# Side-chain requirements of an antibody Fv against a SUI1 domain-containing protein

An aspartate in one of the target's helices lay at the centre of the site, where two heavy-chain loops of an antibody Fv converged on it. The target was a SUI1 domain-containing protein from Pentapetalae. All structures and binding outcomes described here were computational estimates, and none was measured.

Target sequence: MVELDIQIPSAFDPFAEAEEFGRTGTKDYVHIRIQQRNGKKSLTTIQGLKQDLSADKILKCLKKEFCCNGNVVHDNELGKIIQLQGDQRKKVAHFLVDAGIVQKDQIKIHGF

Starting Fv: VH: QVQLQESGPGLVKPSETLSLTCTVSGFLVEFKQLHWVRQAPGKGLEWLGVIYAGGKTDYNTPFTSRLTISVDTSKNQFSLKLSSVTAADTAVYYCARVAEQALGHWGQGTLVTVSS VL: EIVLTQSPDFQSVTPKEKVTITCRASQSIGNDLHWYQQKPDQSPKLLIKHASTLESGIPSRFSGSGSGTDFTLTINSLEAEDAATYYCQQLLGPRATFGQGTKLEIK

Modelled complex:
């Protein structure tokens, strides 16, 4: 279980400020997934980042900090997807929240 | 391995602009939540402001008209400018980085004295 | 703005005793409450994050508890090196606030 638990969102009411400025981003999730392949290392994928963010620049930071290989791929249905070597799901979740890119309640971590 | 170091002039004249740079190692400044905090001699910690991914900033209310926080990705640095300083701005200034939603990494601090 | 109020402002304590410092938030902050230790002429050092999670490398005599609006930092069996100023801090949304600090002296 990542340290990011639901209690913080329920005790912190970010919607008090958001309600004054409208309700953006709460329906759209960032999905962090693990893919395990026979004979190959697992991959962590990140899907659903906002279009105005540079996936290539984010990938550069993730590779540097996690010391892993990675790539950006474009999926016809899902848009830009960041792929990282290994199980980086927890590190990615912390990175995105610490950066202010997404809020905890907008992340879905799969495969736990 | 994460390190932050403040640098800049230790003495600034009243009405001028205080300018500080935080040089970092062990991470890239882009896509980080980076903070400036200060502490007047004998006083508590005072939060100044933050810069987020994409360059958005938020400043503590008393400083909104005087404070600028920015990032230089080519030099892997972020900076603070505080205009129109007075003796009340004399303090130790710290840069800090968020880790796991807490200020886990701090610079050593640099004393800035505002004096004629 | 979220105001954090610490108590006491100052405490003089005997080594090996238990010390309790409180922090109260002006509104509920869940577990978004972090504790820092600052010794003279040093930068703050993170002790406890998210109310109760001990930071790596911090002695186990430090512990934290609480949620919502009321939080406690506890030092069991105080040591001389624990003489410092302690700050609570929250980081909900973009804006941090600090408590006013608690100065701890050892008799």
């Amino acid at each position: 279980m990542v340290e990011l638990d639901i209690q913080i969102p329920s005790a912190f009411d970010p919607f008090a400020e958001a309600e004054e400025f409208g309700r953006t981003g709460t329906k759209d999730y960032v999905h962090i997934r693990i893919q395990q392949r026979n004979g190959k290392k697992s991959l962590t994928t990140i899907q659903g980042l906002k279009q105005d963010l540079s996936a290539d620049k984010i990938l550069k930071c993730l590779k540097k900090e996690f010391c892993c290989n990675g790539n950006v791929v474009h999926d016809n249905e899902l848009g830009k997807i960041i792929q990282l070597q290994g199980d980086q799901r927890k590190k990615v979740a912390h990175f995105l929240v610490d950066a202010g890119i997404v809020q905890k309640d907008q992340i879905k971590i799969h495969g736990f | 391995q994460v390190q932050l170091q403040e640098s800049g002039p230790g003495l600034v004249k009243p009405s001028e602009t205080l300018s500080l740079t935080c040089t970092v190692s062990g991470f890239l400044v882009e896509f980080k939540q980076l903070h400036w905090v200060r502490q007047a001699p004998g006083k508590g910690l005072e939060w100044l402001g933050v810069i987020y991914a994409g360059g958005k900033t938020d400043y503590n209310t008393p400083f909104t008209s005087r404070l600028t926080i920015s990032v230089d990705t080519s030099k892997n640095q972020f900076s603070l400018k505080l205009s129109s300083v007075t003796a009340a701005d004399t303090a130790v200034y710290y840069c800090a980085r968020v880790a796991e939603q807490a200020l886990g990494h701090w610079g050593q601090g640099t004393l800035v004295t505002v004096s004629s | 703005e979220i105001v954090l109020t610490q108590s006491p402002d100052f405490q003089s304590v005997t080594p090996k005793e238990k010390v309790t410092i409180t922090c109260r938030a002006s509104q509920s902050i869940g577990n978004d409450l972090h504790w820092y230790q600052q010794k003279p002429d040093q930068s703050p050092k993170l002790l406890i994050k998210h109310a109760s999670t001990l930071e790596s490398g911090i002695p186990s005599r430090f512990s934290g508890s609480g949620s919502g609006t009321d939080f406690t930092l506890t030092i069991n069996s105080l040591e001389a090196e624990d003489a410092a100023t302690y700050y609570c801090q929250q980081l909900l949304g973009p804006r941090a606030t600090f408590g006013q600090g608690t100065k701890l002296e050892i008799k």

The prefixes H: and L: mark the binder's heavy and light chains, and target residues have no prefix. Numbering is sequential along each chain and follows no antibody scheme.

In the starting model, that aspartate, Asp98, was held by H:Gln33 of CDR-H1 and by H:Val98, H:Glu100 and H:Gln101 of CDR-H3. H:Phe31 rested among Lys57, Ile58, Cys61, Phe95 and Ile101, while H:Lys32 paired with Glu65. Each variant was built on, and compared with, the best design so far, termed the template.

## 1. H:Gln101→Arg

The swap H:Gln101→Arg in CDR-H3 was predicted to impair binding. The glutamine had lain against Val97 and hydrogen-bonded to Asp98 through its backbone. The arginine variant could not be placed reliably on the target, so the cause remained uncertain.

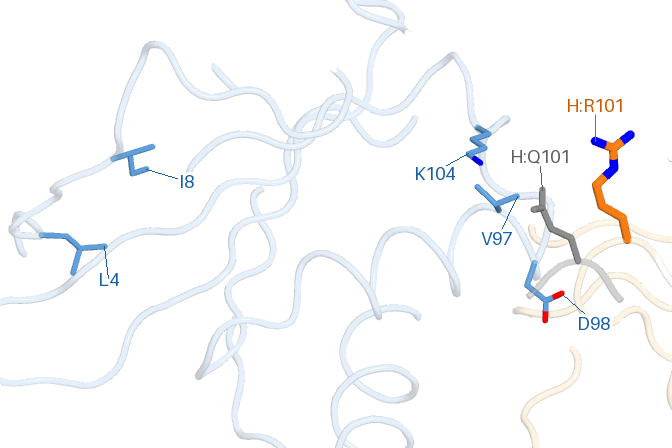
H:Gln101→Arg near Val97, Asp98 and Lys104, with the old side chain in gray, the new one in orange and target residues in blue. Dashes in these pictures mark polar contacts in a single prediction; the text goes by what most predictions agree on, which may be fewer bonds.

## 2. L:Ser28→Arg

In CDR-L1, L:Ser28→Arg left computed binding essentially unchanged. Neither residue made lasting contact with the target, so the added charge presumably had no partner.

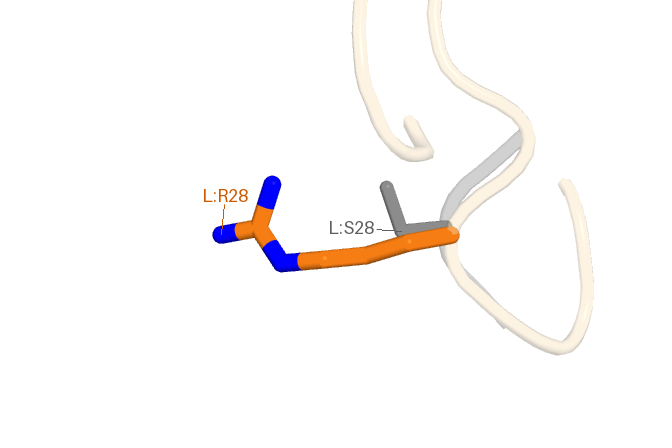
L:Ser28→Arg, with the old binder laid onto the new pose and no target residue close enough to draw.

## 3. L:Pro94→Phe

Computed binding went up sharply with L:Pro94→Phe in CDR-L3. The proline had made no stable contact, whereas the phenylalanine packed against Gly100 in a target loop. Glycine leaves its backbone exposed, which probably suited a flat aromatic ring. Although the pose shifted and H:Glu30 lost its salt bridge to Lys57, this variant became the template.

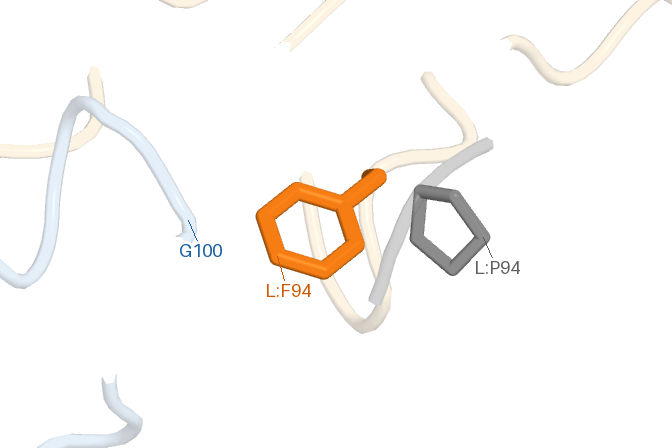
L:Pro94→Phe beside Gly100 of the target.

## 4. H:Glu100→His

The calculation was indifferent to H:Glu100→His in CDR-H3. Both residues leaned on His94 and made a backbone hydrogen bond to Asp98. In a shifted pose the histidine also reached Glu3, to no evident advantage, and the glutamate was retained.

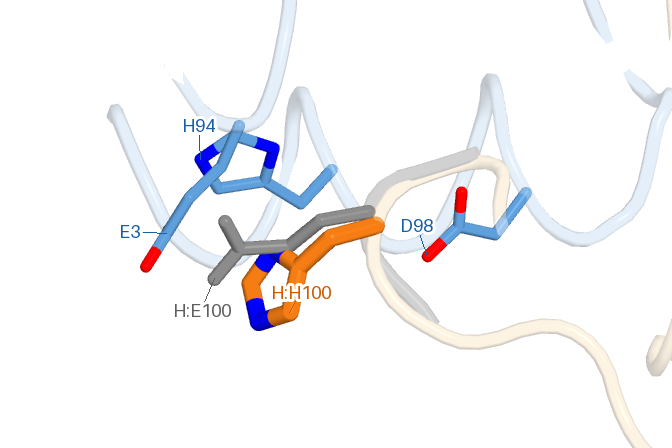
H:Glu100→His with Glu3, His94 and Asp98.

## 5. H:Ala99→Tyr

H:Ala99→Tyr, also in CDR-H3, was predicted to improve binding and was carried forward. Like the alanine, the tyrosine only grazed Asp98. The pose moved, but no new contact accounted for the gain.

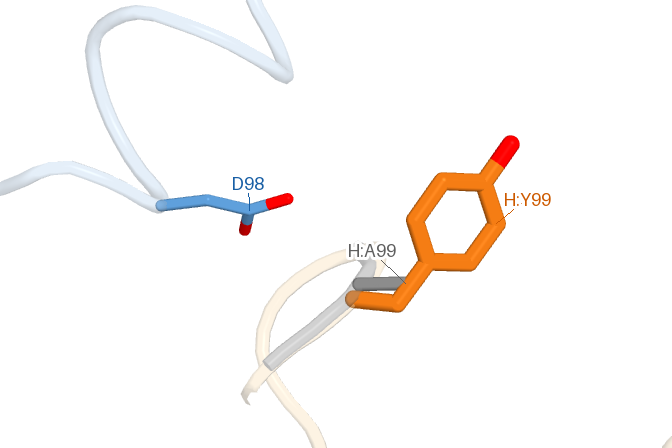
H:Ala99→Tyr next to the target's Asp98.

## 6. H:Tyr52→Ile

The calculation favored H:Tyr52→Ile in CDR-H2, and the swap entered the template. Both residues made only marginal contact with Ala99 and Gly100, which left the result unexplained. The smaller side chain may simply have fitted more easily beside this part of the target.

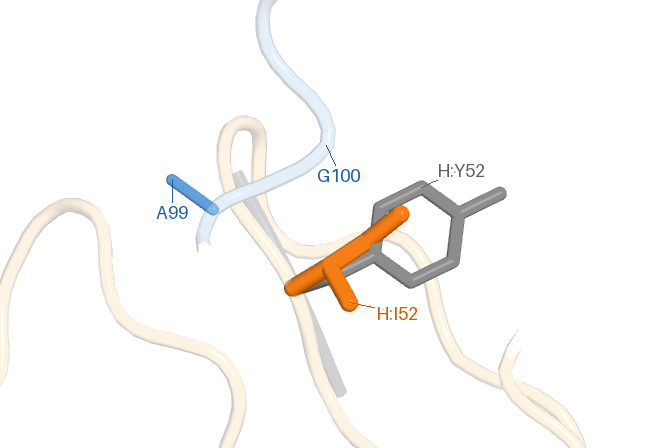
H:Tyr52→Ile alongside Ala99 and Gly100.

## 7. H:Gln101→Glu

With H:Gln101→Glu, computed binding stayed about level. In the template, the glutamine now hydrogen-bonded to His94 and Asp98 through its side chain and still rested on Val97. Glutamate gave up these contacts, kept the backbone bond to Asp98 and formed a salt bridge with Lys104. The exchange appeared to be even and was not adopted.

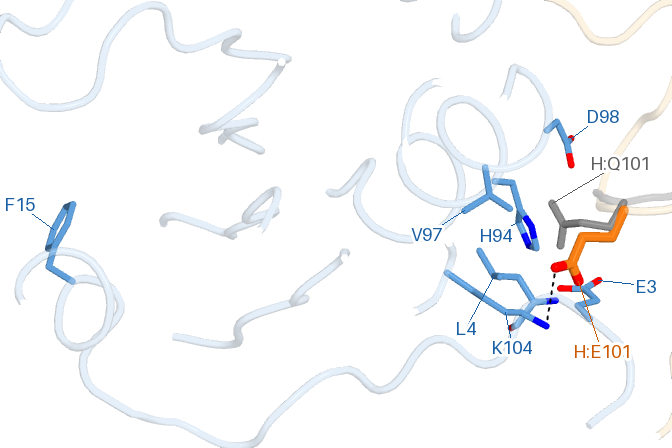
H:Gln101→Glu among His94, Val97, Asp98 and Lys104.

## 8. H:Val98→Tyr

H:Val98→Tyr in CDR-H3 was strongly disfavored by the calculation. The tyrosine packed against Asp98 as the valine had, and H:Phe31 regained a contact with Cys61 that the template lacked, so lost contacts did not explain the penalty. The ring was plausibly too bulky for a position so close to the helix.

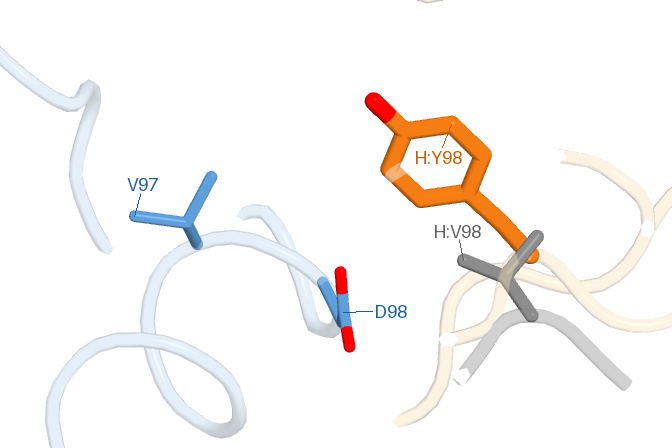
H:Val98→Tyr with the target's Val97 and Asp98.

## 9. H:Tyr99→Leu

H:Tyr99→Leu made little difference to predicted binding. Leucine brushed Glu65 and Asp98 as lightly as tyrosine did, although H:Gln101 lost its hydrogen bond to His94. The tyrosine stayed, but its earlier advantage over alanine apparently did not require an aromatic ring.

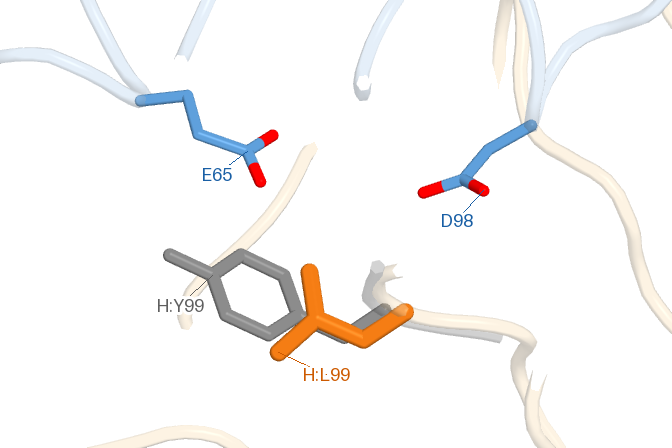
H:Tyr99→Leu near Glu65 and Asp98.

## 10. H:Gln101→Gly

Computed binding held steady under H:Gln101→Gly, and the template was kept. The side-chain contacts with His94, Val97 and Asp98 disappeared, while the backbone hydrogen bond to Asp98 survived. Together with the glutamate variant, this suggested that the side chain was dispensable and that arginine had brought a problem of its own, perhaps its length or positive charge.

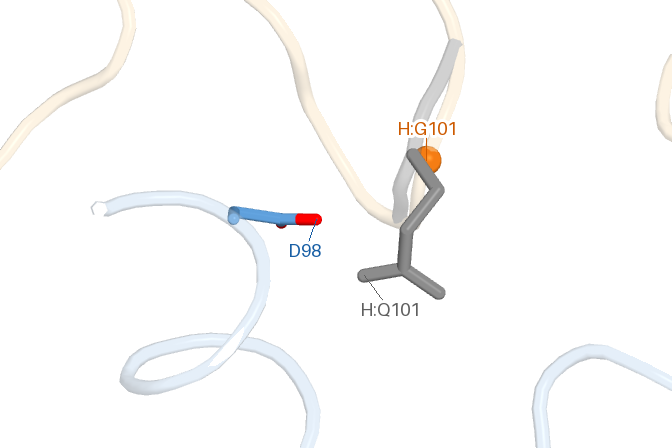
H:Gln101→Gly beside Asp98, with the old binder laid onto the new pose.

## 11. H:Leu28→Ser

The CDR-H1 swap H:Leu28→Ser was neutral in the calculation. Leucine had lain across Lys60, Cys61 and Lys64, whereas serine merely skimmed Glu65. H:Phe31 picked up Cys61, which may have offset some of the lost packing.

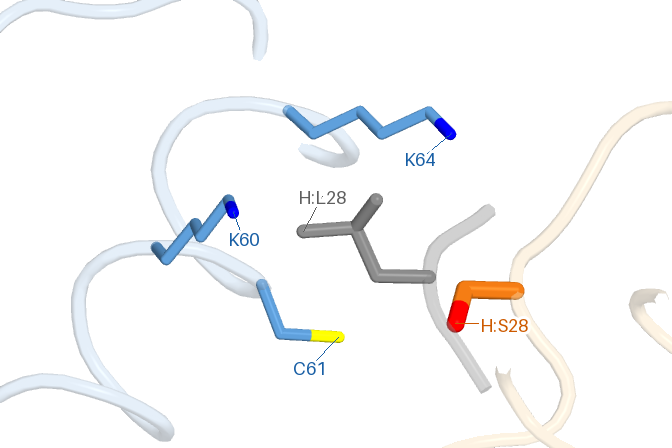
H:Leu28→Ser with Lys60, Cys61 and Lys64.

## 12. H:Phe27→Arg

Computed binding went down steeply with H:Phe27→Arg in CDR-H1. The phenylalanine had scarcely reached Lys64. The arginine formed a salt bridge with Glu65, but in the shifted pose H:Arg97 lost its own bridge to that residue and H:Leu28 left Lys64. A restored bridge from H:Glu30 to Lys57 did not compensate, nor did packing of H:Phe31 on Cys61 and H:Ile52 on Gly100. The ring may have supported the loop's shape, and the arginine may only have displaced an existing partner of Glu65.

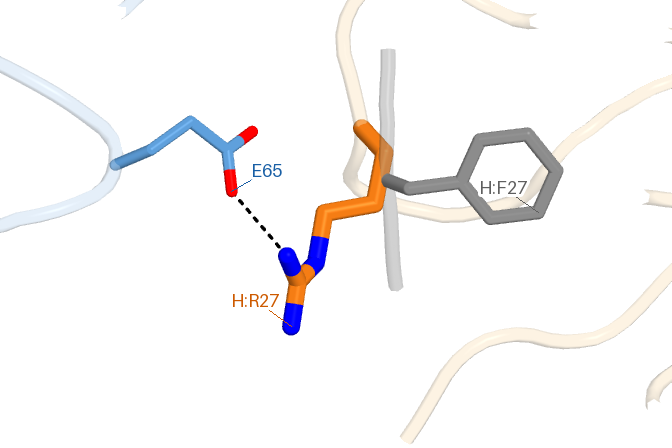
H:Phe27→Arg near Glu65, with the old binder laid onto the new pose.

## 13. H:Glu30→Ala

No appreciable change in binding was predicted for H:Glu30→Ala in CDR-H1. The glutamate sat at the fringe of Lys57 and Cys61, and alanine kept only a faint contact with the latter. As the pose adjusted, H:Phe31 gained Cys61 and H:Leu28 lost Lys60. The acid therefore seemed to contribute little in this template.

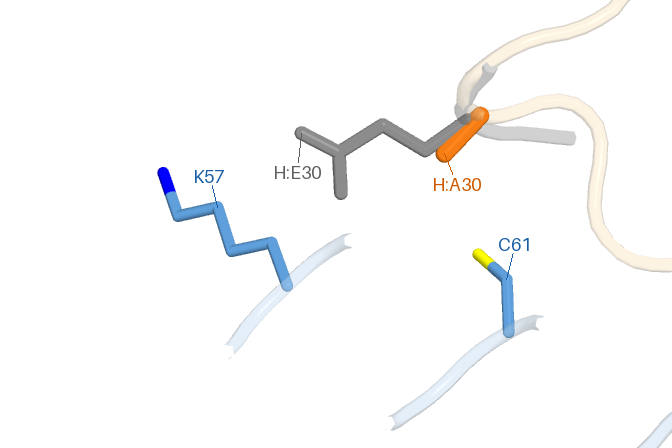
H:Glu30→Ala beside Lys57 and Cys61.

## 14. L:Phe94→Val

The calculation disfavored L:Phe94→Val. The packing against Gly100 vanished with no stable replacement, and H:Ala53 no longer packed against Ala99, although H:Phe31 gained Cys61. Valine was probably too short to reach the surface that the ring had covered.

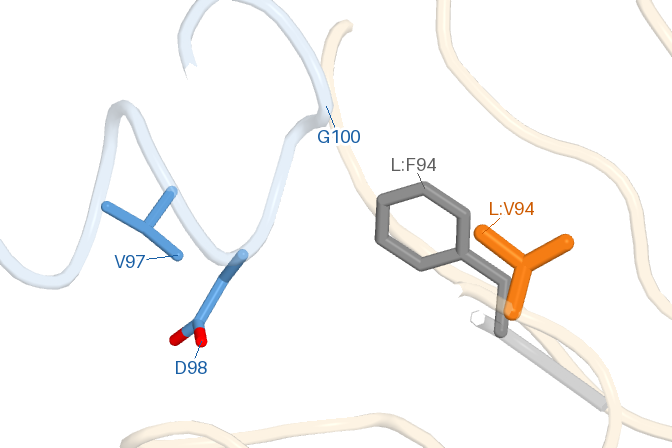
L:Phe94→Val with Val97, Asp98 and Gly100.

## 15. L:Phe94→Leu

L:Phe94→Leu was predicted to impair binding. Leucine lost the packing on Gly100 and only glanced off Pro14. In the shifted pose H:Phe31 met Cys61, but H:Ala53 lost both its backbone hydrogen bond to Ala99 and its packing on Ala99 and Ile101. With proline, valine and leucine all behind phenylalanine, hydrophobicity alone appeared insufficient here.

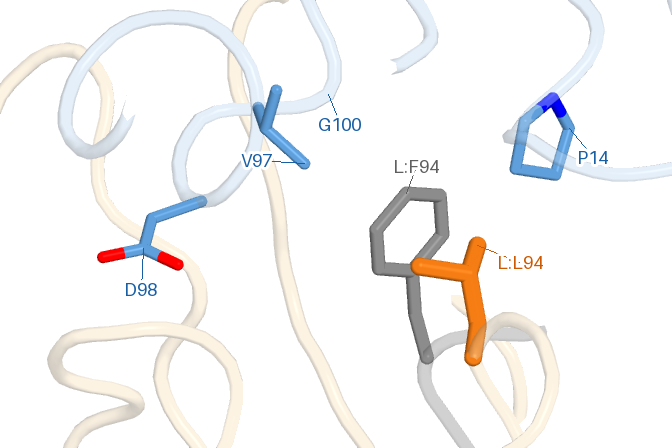
L:Phe94→Leu with Pro14, Val97, Asp98 and Gly100.

## 16. H:Gln33→Lys

H:Gln33→Lys in CDR-H1 sent computed binding down by a large margin. The glutamine had hydrogen-bonded to the backbone of Asp98, whereas lysine lay only loosely along Val97 to Gly100. The pose changed, and H:Ala53 again lost its hold on Ala99 and Ile101. New packing of H:Phe27 on Glu65 and H:Phe31 on Cys61 did not make up the loss. A neutral amide probably suited this close approach to the backbone better than a longer, charged group that is costly to bury.

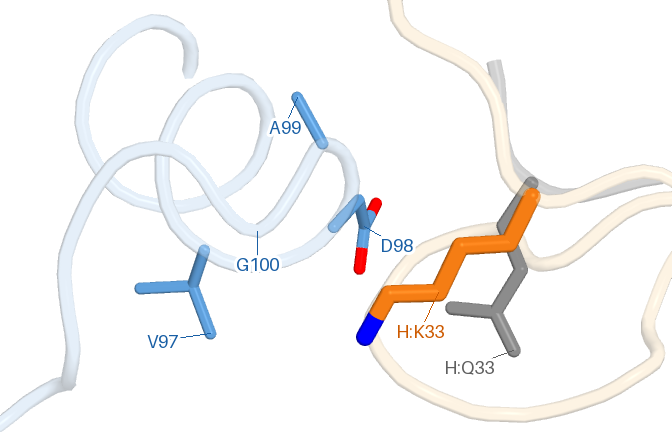
H:Gln33→Lys along Val97 to Gly100, with the old binder laid onto the new pose.

## 17. H:Tyr99→Lys

After H:Tyr99→Lys, predicted binding was much the same. Where tyrosine had lightly touched Glu65 and Asp98, lysine formed a salt bridge with Glu65, while H:Lys32 lost its own. One cation had apparently just replaced another, and the tyrosine was retained.

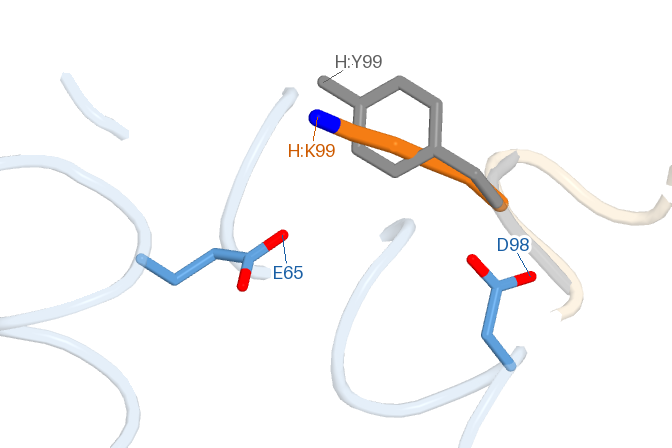
H:Tyr99→Lys near Glu65 and Asp98.

## The resulting design and the target's preferences

The best design was variant 6, which carried L:Pro94→Phe/H:Ala99→Tyr/H:Tyr52→Ile. Its computed binding was far above that of the starting Fv, and its interface was predicted with confidence.

Final Fv: VH: QVQLQESGPGLVKPSETLSLTCTVSGFLVEFKQLHWVRQAPGKGLEWLGVIIAGGKTDYNTPFTSRLTISVDTSKNQFSLKLSSVTAADTAVYYCARVYEQALGHWGQGTLVTVSS VL: EIVLTQSPDFQSVTPKEKVTITCRASQSIGNDLHWYQQKPDQSPKLLIKHASTLESGIPSRFSGSGSGTDFTLTINSLEAEDAATYYCQQLLGFRATFGQGTKLEIK

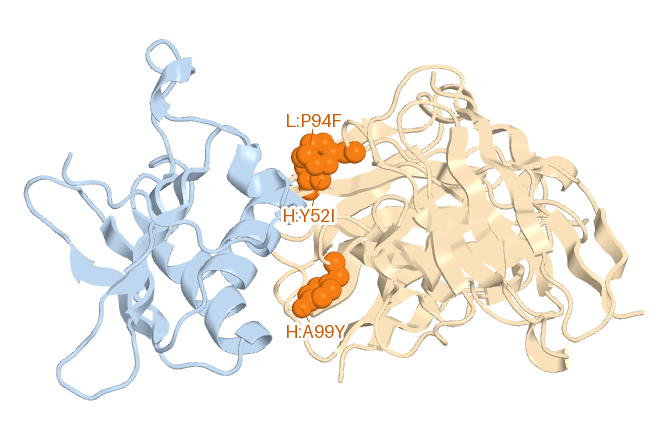
The whole final complex, with the target in pale blue, the binder in pale orange and side chains that differ from the start as orange spheres.

The predictions favored a close fit to the target from Asp98 to Ile101, much of it against the backbone. This meant an amide at H:Gln33, a compact side chain at H:Val98 and an aromatic ring at L:Phe94 over Gly100. Backbone hydrogen bonds from H:Ala53, H:Glu100 and H:Gln101 completed the arrangement, and the latter two positions tolerated other side chains. Nearby, H:Ile52 was preferred to tyrosine and H:Tyr99 to alanine, with leucine or lysine serving about as well as H:Tyr99.

Toward the other helix, H:Phe31 covered a largely hydrophobic patch, and H:Lys32 and H:Arg97 paired with Glu65. Like H:Ala53, these residues were never varied, so their importance rested on the modelled contacts alone. H:Leu28 and H:Glu30 could each be shortened at little predicted cost.

Further cations near Glu65 brought no computed benefit. The changes that the predictions advised against were arginine in place of H:Phe27 or H:Gln101, lysine in place of H:Gln33, a bulky ring in place of H:Val98, and an aliphatic side chain in place of L:Phe94.